# Nanobody designs against Sordariales ethyl tert-butyl ether degradation protein EthD

Target sequence: MASDTLTFLYPNDSQAGYDMDYLIDKHMPMIQSRWNRSGLTSWAVTNFTPDPEGMPPVYAFAANLIWDKKESLSEALGGGDLDSIVNDMTDFNKKKPIILVGDTVGKTL

Starting nanobody, numbered sequentially along the chain: QVQLVESGGGSVQAGGSLRLSCAASGNISSIYSVGWFRQAPGKEREGVAALITFLGSTYYADSVKGRFTVSLDNAKNTVYLQMNSLKPEDTALYYCAAANAIAFDLESLERMATYWGQGTQVTVSA

Predicted complex (target, then binder):
């Protein structure tokens, strides 16, 4: 089965934070420009919150990316941009994301 | 379902070499990360080496860098671990593990891996 979504899960790094302004204003637009040719249609970023006792979440945020069709994701992954995309958000003190590959099985409209 | 079968373990003198194989079968099209883990008696399981299937990117534990090489043969659906300059501390049960997620380090792969082989024993004598 071909897949049409990626979900990036970024660990909550207690030693260094992520630059969320850079993420929204620079990083996600860069991803869009690189993968728009391969059919990326939308992205969304979810910032995870501490529990009521203030315990930080295991992951700091997620970025969800959706392609127009399943073959398009395969083209994007094969294009060689993934390493540079991941490295743009990480440095010496930050952990790399885990990336989940998925199928859309339900949506509105 | 994915099945992983390890082979190639055995006994060898220190300084020697072995090549482990991990043959994958079943619905393997969704496997994006594959790697090798090991466990010596009385010790915690630790990551050894892994790769991302569609990128060919590889990563290693510090203790094996320069001595071990992980590789993938797509035609045979088999992941290899070439182990050179073996030391007695490399003695362990070696496991193959696979995930339907893309992981960039051994800790993340261990957390995400859903398929594990039964293991193959490697014994390195002084």
């Amino acid at each position: 089965m071909a897949s049409d979504t990626l979900t990036f899960l970024y660990p909550n790094d207690s030693q260094a934070g992520y630059d969320m302004d850079y993420l929204i204003d620079k990083h996600m637009p860069m991803i869009q420009s690189r993968w728009n040719r391969s059919g990326l249609t939308s992205w969304a970023v979810t910032n995870f919150t501490p529990d009521p006792e203030g315990m930080p979440p295991v992951y700091a945020f997620a970025a969800n990316l959706i392609w127009d069709k399943k073959e398009s994701l395969s083209e994007a992954l094969g294009g060689g941009d993934l390493d540079s995309i991941v490295n743009d958000m990480t440095d010496f003190n930050k952990k790399k994301p885990i990336i989940l590959v998925g199928d859309t099985v339900g949506k509105t409209l | 379902q994915v099945q992983l079968v390890e082979s190639g373990g055995g006994s060898v003198q220190a300084g020697g070499s072995l090549r482990l194989s991990c043959a994958a079968s079943g619905n393997i099209s969704s496997i994006y990360s594959v790697g090798w883990f090991r466990q010596a008696p009385g010790k915690e399981r630790e990551g050894v080496a892994a790769l991302i299937t569609f990128l060919g990117s590889t990563y290693y534990a510090d203790s094996v860098k320069g001595r071990f090489t992980v590789s993938l043969d797509n035609a045979k659906n088999t992941v290899y671990l070439q182990m050179n300059s073996l030391k007695p501390e490399d003695t362990a049960l070696y496991y193959c593990a696979a995930a339907n997620a893309i992981a960039f380090d051994l800790e993340s792969l261990e957390r995400m891996a859903t398929y594990w082989g039964q293991g193959t024993q490697v014994t390195v004598s002084a």

All structures and outcomes here were computed by comparing predicted interfaces, and none was measured.

## Design 1: binder positions 32, 57 and 104

With leucine in place of Tyr32, aspartate in place of Ser57 and leucine in place of Phe104, the predicted outcome was a large loss, so the starting design stayed.

In CDR3, Phe104 had rested against target Leu82, Val86, Lys96 and Ile99, whereas leucine kept only Val86 and Ile99. In CDR1, Leu32 only grazed target Val101, and in CDR2, Asp57 lost serine's faint touch on target Asp83. Smaller side chains and possible repulsion between aspartates could both have contributed.

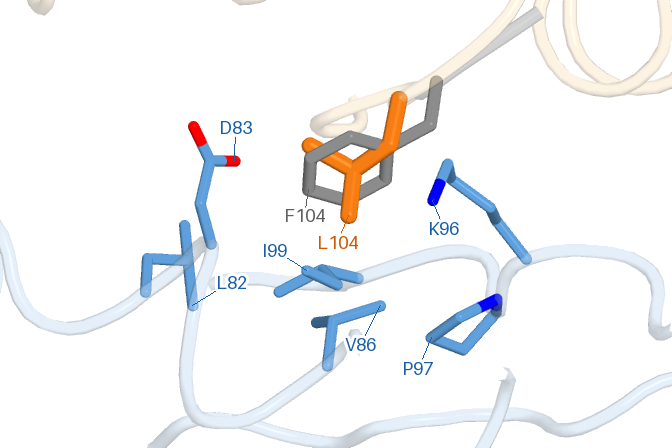
Leucine (orange) in place of Phe104 (gray), with target Leu82, Val86, Lys96 and Ile99 in blue. In every panel, a dashed line is a polar contact in that particular model; some don't hold up in repeat predictions, and the text doesn't count them.

## Design 2: binder positions 104 and 112

Tyrosine in place of Phe104 and isoleucine in place of Met112 yielded a binder predicted to grip the target more firmly than the starting design. Both swaps were carried forward.

Tyr104 stayed against target Val86 and Lys96 and gave up Leu82 and Ile99, but gained a hydrogen bond to the target's helical Asp83. Ile112 lay against target Ile98, as methionine had. The new bond was the likelier benefit, since tyrosine offers a hydroxyl to an acid while keeping a ring for packing, though neither swap was tested alone.

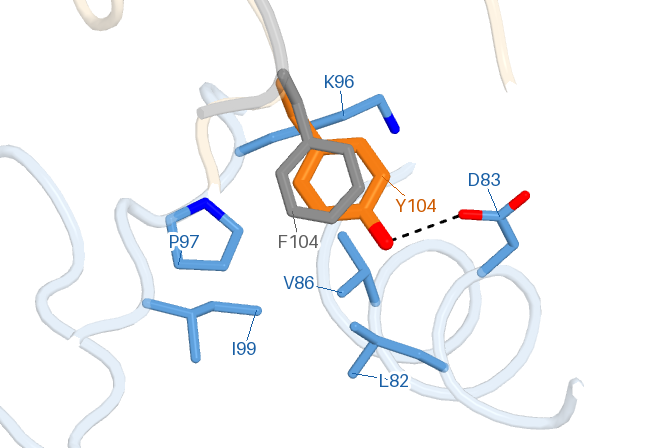
Tyrosine in place of Phe104, with target Leu82, Asp83, Val86 and Lys96.

## Design 3: binder positions 52 and 108

Following valine in place of Ile52 and proline in place of Ser108, the complex showed greatly impaired predicted binding, and design 2 was kept.

Position 52 had no stable target contact either way, and Pro108 met target Ile98 as serine had. The losses were in CDR2: Phe54 and Leu55 left target Leu82, and Ser57 lost its hydrogen bond to target Asp83. Ile52 may have supported that loop.

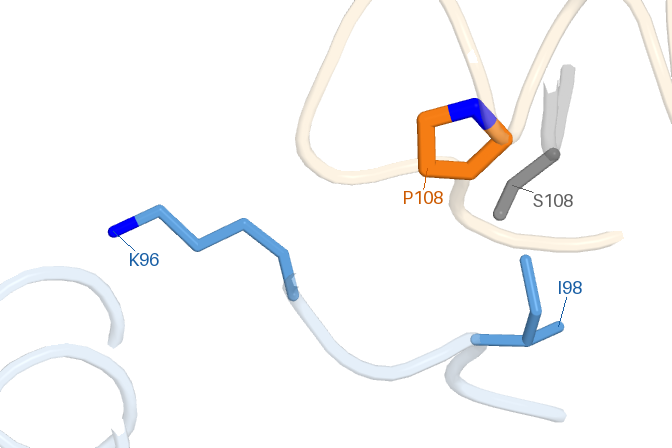
Proline in place of Ser108, with target Lys96 and Ile98.

## Design 4: binder positions 59, 102 and 104

Relative to the best design so far, phenylalanine in place of Tyr59, aspartate in place of Ile102 and arginine in place of Tyr104 sharply weakened the predicted association. They were dropped.

The model could not place this binder reliably, so its contacts were unknown. Binder Tyr59 had made no lasting contact, but Ile102 had nestled against target Leu82 and Ile99, hydrogen bonding backbone to backbone with the latter. Burying an aspartate there would probably be costly, and arginine might be repelled by target Lys96.

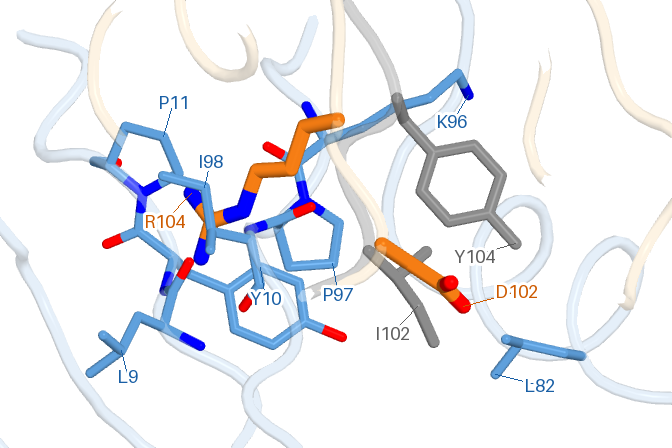
Arginine in place of Tyr104 and aspartate in place of Ile102, laid onto the earlier pose near target Leu82 and Lys96.

## Design 5: binder positions 55, 101 and 103

The predicted outcome of threonine in place of Leu55, valine in place of Ala101 and leucine in place of Ala103 was an improvement, making this the best design so far.

Leu103 reached target Ile98, where alanine had no stable contact. Thr55 added target Leu77 to Leu82, and binder Val101 kept alanine's contact with target Leu100. Binder Tyr32 and Phe54 also met target Met1, although Phe54 left Leu82. Fuller coverage of the target's hydrophobic strand and helix plausibly explained the shared gain.

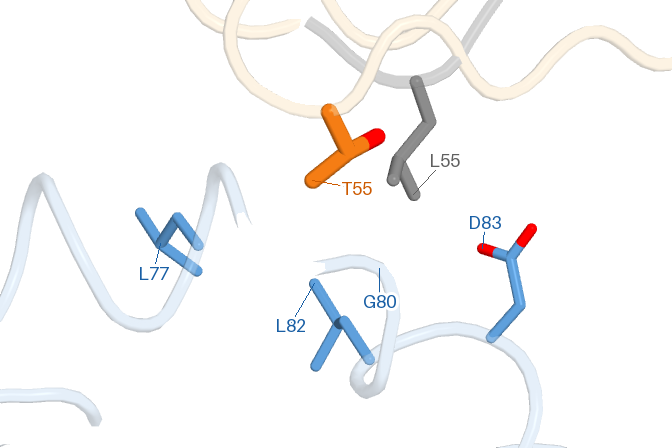
Threonine in place of Leu55, with target Leu77, Leu82 and Asp83.

## Design 6: binder positions 102, 104 and 111

Valine in place of Ile102, arginine in place of Tyr104 and lysine in place of Arg111 yielded a binder predicted to grip far less firmly. Design 5 stayed.

No trustworthy pose emerged. Arg111 had merely brushed target Ile98, but Ile102 had touched target Leu77, Leu82, Ile99 and Val101, and Tyr104 had combined broad packing with its bond to target Asp83. Disturbing those two central residues was the likelier cause.

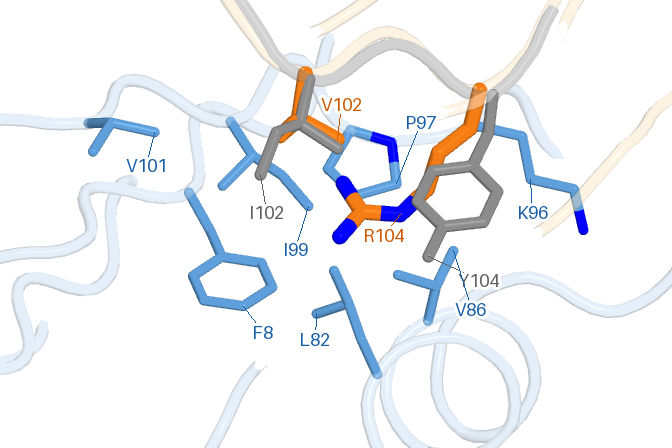
Valine in place of Ile102 and arginine in place of Tyr104, laid onto the earlier pose near target Leu82, Lys96 and Ile99.

## Design 7: binder positions 32, 54 and 104

Following tryptophan in place of Tyr32, leucine in place of Phe54 and leucine in place of Tyr104, modelled binding was severely impaired, and the swaps were discarded.

Trp32 kept target Met1 and Val101, and Leu54 added target Leu77. Leu104, however, lost target Leu82 and Asp83, including the hydrogen bond. Binder Thr55, Ser57 and Ile102 also lost contacts with those residues, suggesting a looser hold on the helix.

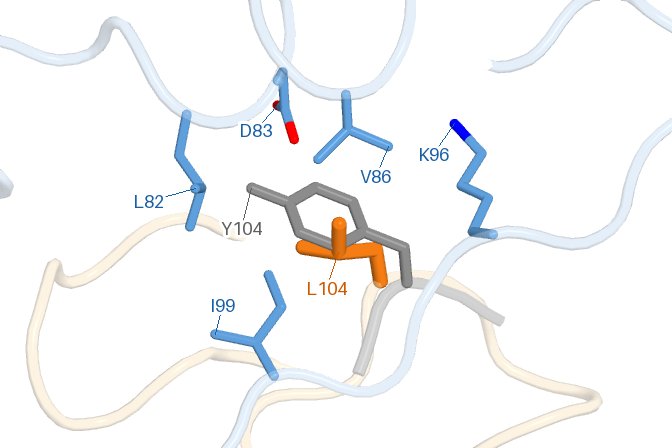
Leucine in place of Tyr104, with target Leu82, Asp83, Val86 and Ile99.

## Design 8: binder positions 54, 102 and 104

Relative to the best design so far, arginine in place of Phe54, methionine in place of Ile102 and phenylalanine in place of Tyr104 weakened the predicted association. None was kept.

Phe104 preserved the ring's hydrophobic contacts but lost target Asp83. Met102 retained the backbone bond to target Ile99 while losing target Leu82 and Val101, and Arg54 traded target Met1 for Leu77. Keeping a similar ring at 104 may explain why this loss was milder than those with leucine.

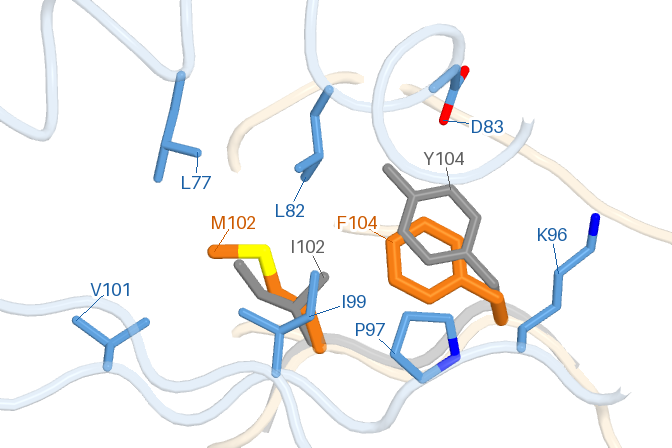
Phenylalanine in place of Tyr104 and methionine in place of Ile102, with target Leu77, Leu82, Asp83 and Ile99.

## Design 9: binder positions 55, 104 and 105

For aspartate in place of Thr55, leucine in place of Tyr104 and leucine in place of Asp105, the computed outcome was a large loss. Design 5 remained.

The pose was too uncertain to read contacts from. Chemically, the swaps put an acid where threonine had met target Leu77 and Leu82, removed tyrosine's ring and hydroxyl, and took away a negative charge near target Lys96. Any of these could have hurt.

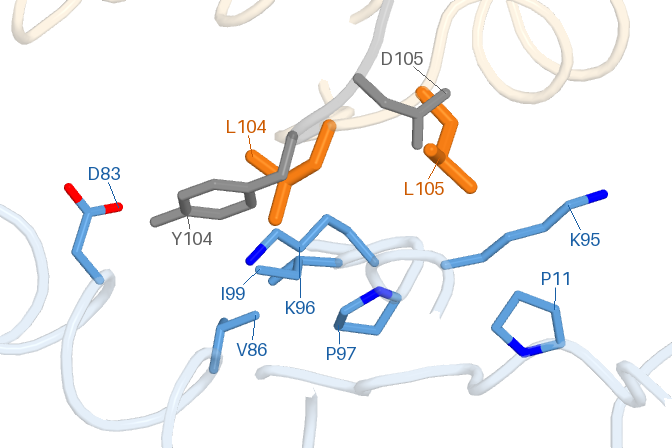
Leucines in place of Tyr104 and Asp105, with target Asp83, Val86, Lys95 and Lys96.

## Design 10: binder positions 101 and 104

Serine in place of Val101 and isoleucine in place of Tyr104 yielded a binder with a much weaker predicted grip, and both were dropped.

Ser101 only skimmed target Ile98, Ile99 and Leu100. Ile104 held target Val86 and Lys96 but lost Leu82, Asp83 and Ile99. Binder Tyr59 picked up a hydrogen bond to target Asp83, apparently too little to offset the thinner packing and binder Arg111's approach to the like-charged target Lys95.

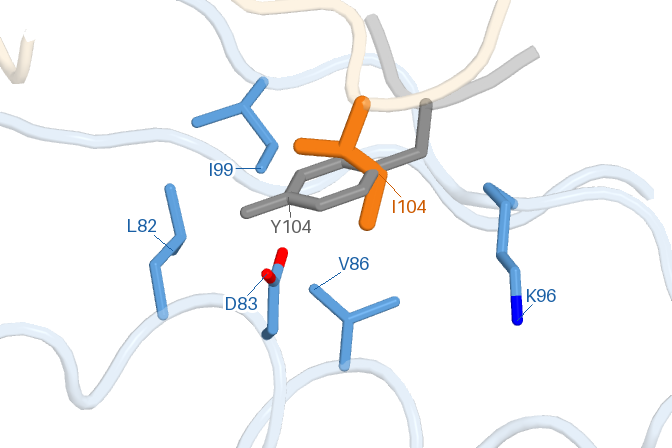
Isoleucine in place of Tyr104, with target Leu82, Asp83, Val86 and Lys96.

## Design 11: binder positions 101, 103 and 108

Following alanine in place of Val101, isoleucine in place of Leu103 and proline in place of Ser108, predicted binding was essentially unchanged, so design 5 stayed.

Ala101 and Ile103 touched the target strand only lightly, and binder Tyr104 lost some packing. Pro108, though, settled against target Ile98, which serine no longer reached, and may have compensated. Proline's tolerance here cast suspicion on Val52 in design 3, although the backgrounds differed.

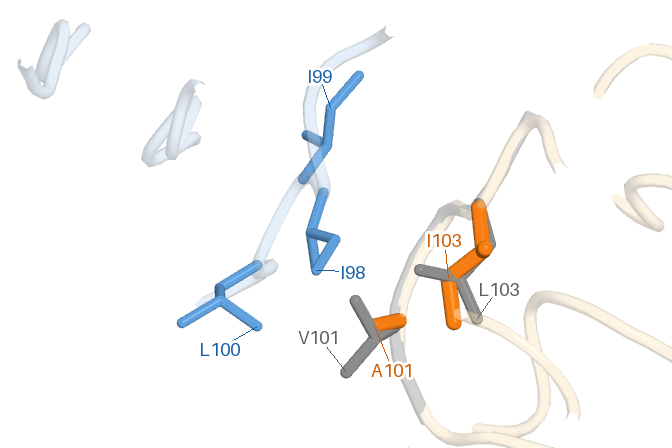
Alanine in place of Val101 and isoleucine in place of Leu103, with target Ile98, Ile99 and Leu100.

## Design 12: binder positions 56, 57 and 108

Relative to the best design so far, asparagine in place of Gly56, histidine in place of Ser57 and proline in place of Ser108 strengthened the predicted association. All three were carried forward.

Asn56, like glycine, made no lasting contact. His57 leaned against target Asp83, replacing serine's hydrogen bond, and Pro108 gained target Ile98. Binder Asp105 now hydrogen bonded to the backbone of target Lys96, and Phe54 regained target Leu82 as Thr55 and Tyr104 left it. Proline may have stiffened CDR3 in a useful shape, but no swap was isolated.

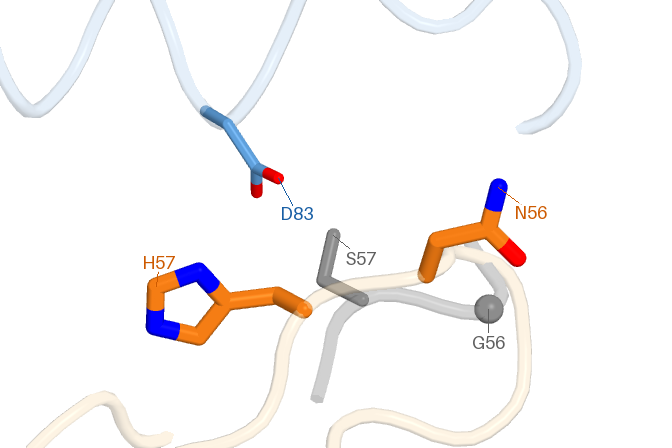
Histidine in place of Ser57 and asparagine in place of Gly56, with target Asp83.

## Design 13: binder positions 104 and 108

The predicted outcome of tryptophan in place of Tyr104 and tyrosine in place of Pro108 was a large loss, leaving design 12 in place.

Trp104 gained target Pro97 and Ile99 but lost Asp83. Tyr108 still met target Ile98, yet binder Ile112 left it, and Asp105 let go of target Lys96. The bulkier rings may have pushed CDR3 out of position.

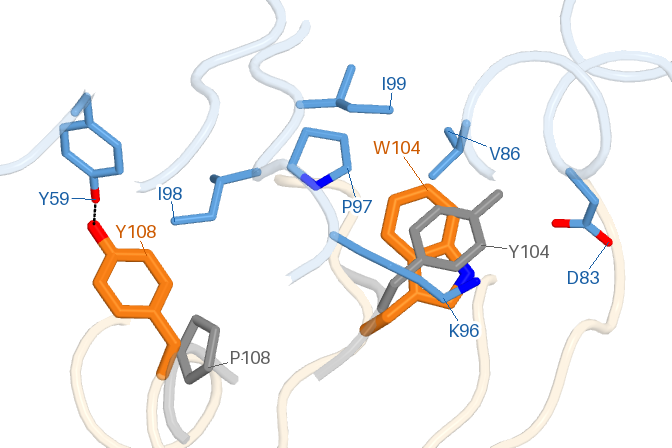
Tryptophan in place of Tyr104 and tyrosine in place of Pro108, with target Asp83, Lys96, Pro97 and Ile98.

## Design 14: binder positions 32, 55 and 105

Tryptophan in place of Tyr32, lysine in place of Thr55 and glutamate in place of Asp105 yielded a binder predicted to grip about as firmly as design 12, which was retained.

Trp32 kept target Val101. Lys55 turned a faint contact with target Asp83 into a salt bridge, while binder His57 lost that residue. Glu105 preserved the bond to target Lys96's backbone and reached Lys95. The salt bridge may simply have replaced histidine's contribution.

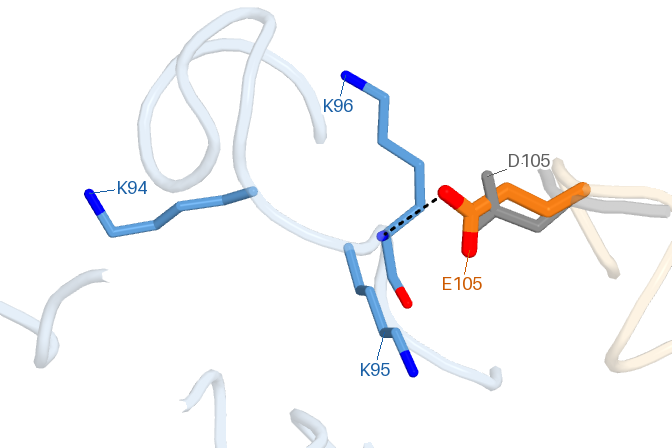
Glutamate in place of Asp105, with target Lys94, Lys95 and Lys96.

## Design 15: binder positions 54, 101 and 103

Following tyrosine in place of Phe54, lysine in place of Val101 and tyrosine in place of Leu103, computed binding was heavily impaired. Design 12 stayed.

Tyr54 kept target Leu77 but lost Leu82. Lys101 and Tyr103 maintained contact with target Leu100 and Ile98 respectively, while binder Ile112 lost Ile98. These modest changes did not fully explain the drop, though added polarity against hydrophobic surfaces may have been costly.

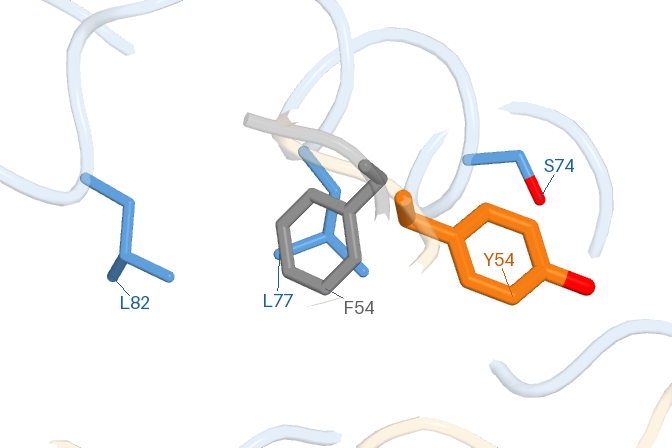
Tyrosine in place of Phe54, with target Ser74, Leu77 and Leu82.

## Design 16: binder positions 32, 54 and 55

Relative to the best design so far, lysine in place of Tyr32, leucine in place of Phe54 and lysine in place of Thr55 greatly weakened the predicted association. They were discarded.

Lys32 still reached target Val101, but Leu54 only grazed target Leu77 and Gly78, losing Leu82. Lys55 met target Leu82 and formed a salt bridge with Asp83, while binder Asp105 lost its backbone bond and Pro108 left target Ile98. Since design 14 tolerated Lys55, the missing aromatic rings were the likelier problem.

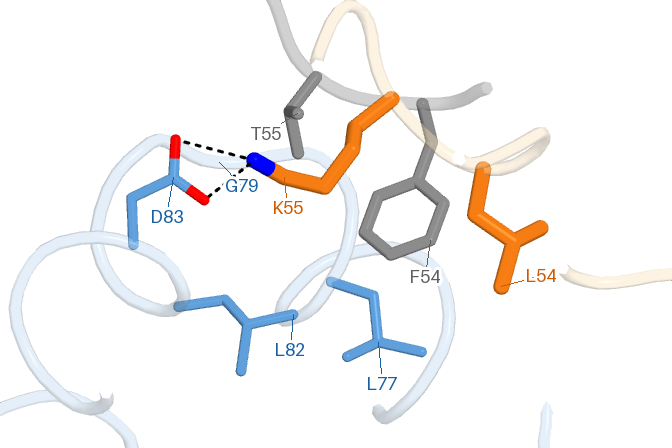
Leucine in place of Phe54 and lysine in place of Thr55, with target Leu77, Leu82 and Asp83.

## Design 17: binder positions 100, 101 and 105

The predicted outcome of leucine in place of Asn100, alanine in place of Val101 and glutamate in place of Asp105 was no real change, so design 12 was kept.

Binder Leu100 just brushed target Val101, and binder Ala101 loosened the contact with target Leu100. Glu105 again kept the bond to target Lys96's backbone and added Lys95. Small gains and losses may have cancelled.

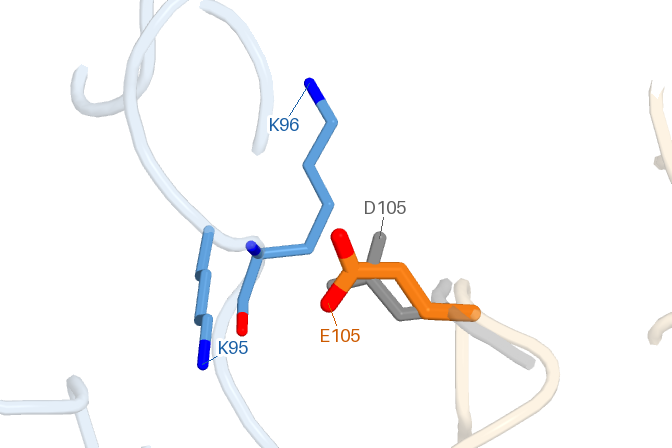
Glutamate in place of Asp105, with target Lys95 and Lys96.

## The best design and what the predictions favor

Design 12 was best overall, with a confidently modelled interface and predicted binding far better than the starting nanobody's. It carried Thr55, Asn56, His57, Val101, Leu103, Tyr104, Pro108 and Ile112.

Final sequence: QVQLVESGGGSVQAGGSLRLSCAASGNISSIYSVGWFRQAPGKEREGVAALITFTNHTYYADSVKGRFTVSLDNAKNTVYLQMNSLKPEDTALYYCAAANVILYDLEPLERIATYWGQGTQVTVSA

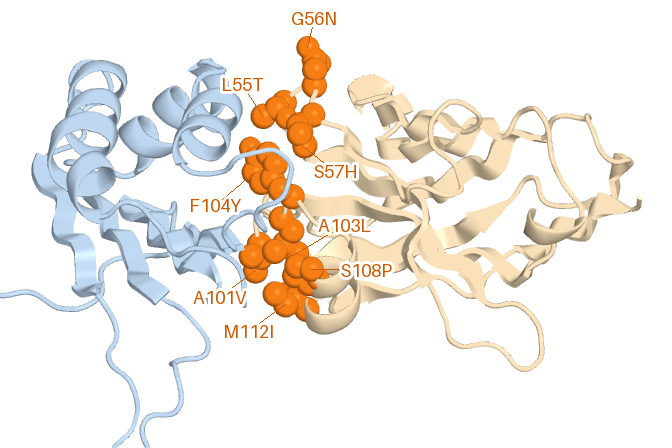
The final complex, with the target pale blue, the binder pale orange and the changed side chains as orange spheres.

The predictions favored tyrosine at binder position 104, packing against target Val86 and Lys96 and hydrogen bonding to Asp83. Every design that replaced it fared worse, although always with other swaps. The same held for binder Ile102, which lay against target Leu82, Ile99 and Val101 and paired with Ile99's backbone.

Around these, the models favored nonpolar side chains at binder 103, 108 and 112 against target Ile98, and valine or alanine at 101 against target Leu100. They also favored phenylalanine at 54 against target Leu77 and Leu82, and an aromatic at 32 against target Val101. At the polar edges, either acid at binder 105 suited target Lys96, while His57 or Lys55 could engage target Asp83.

The predictions argued against charges at binder 32, 54, 101, 102 and 104, acids at 55 or 57, aliphatic residues at 104, and bulkier rings at 103, 104 or 108. Even shortening Ile52, which made no stable target contact, looked risky.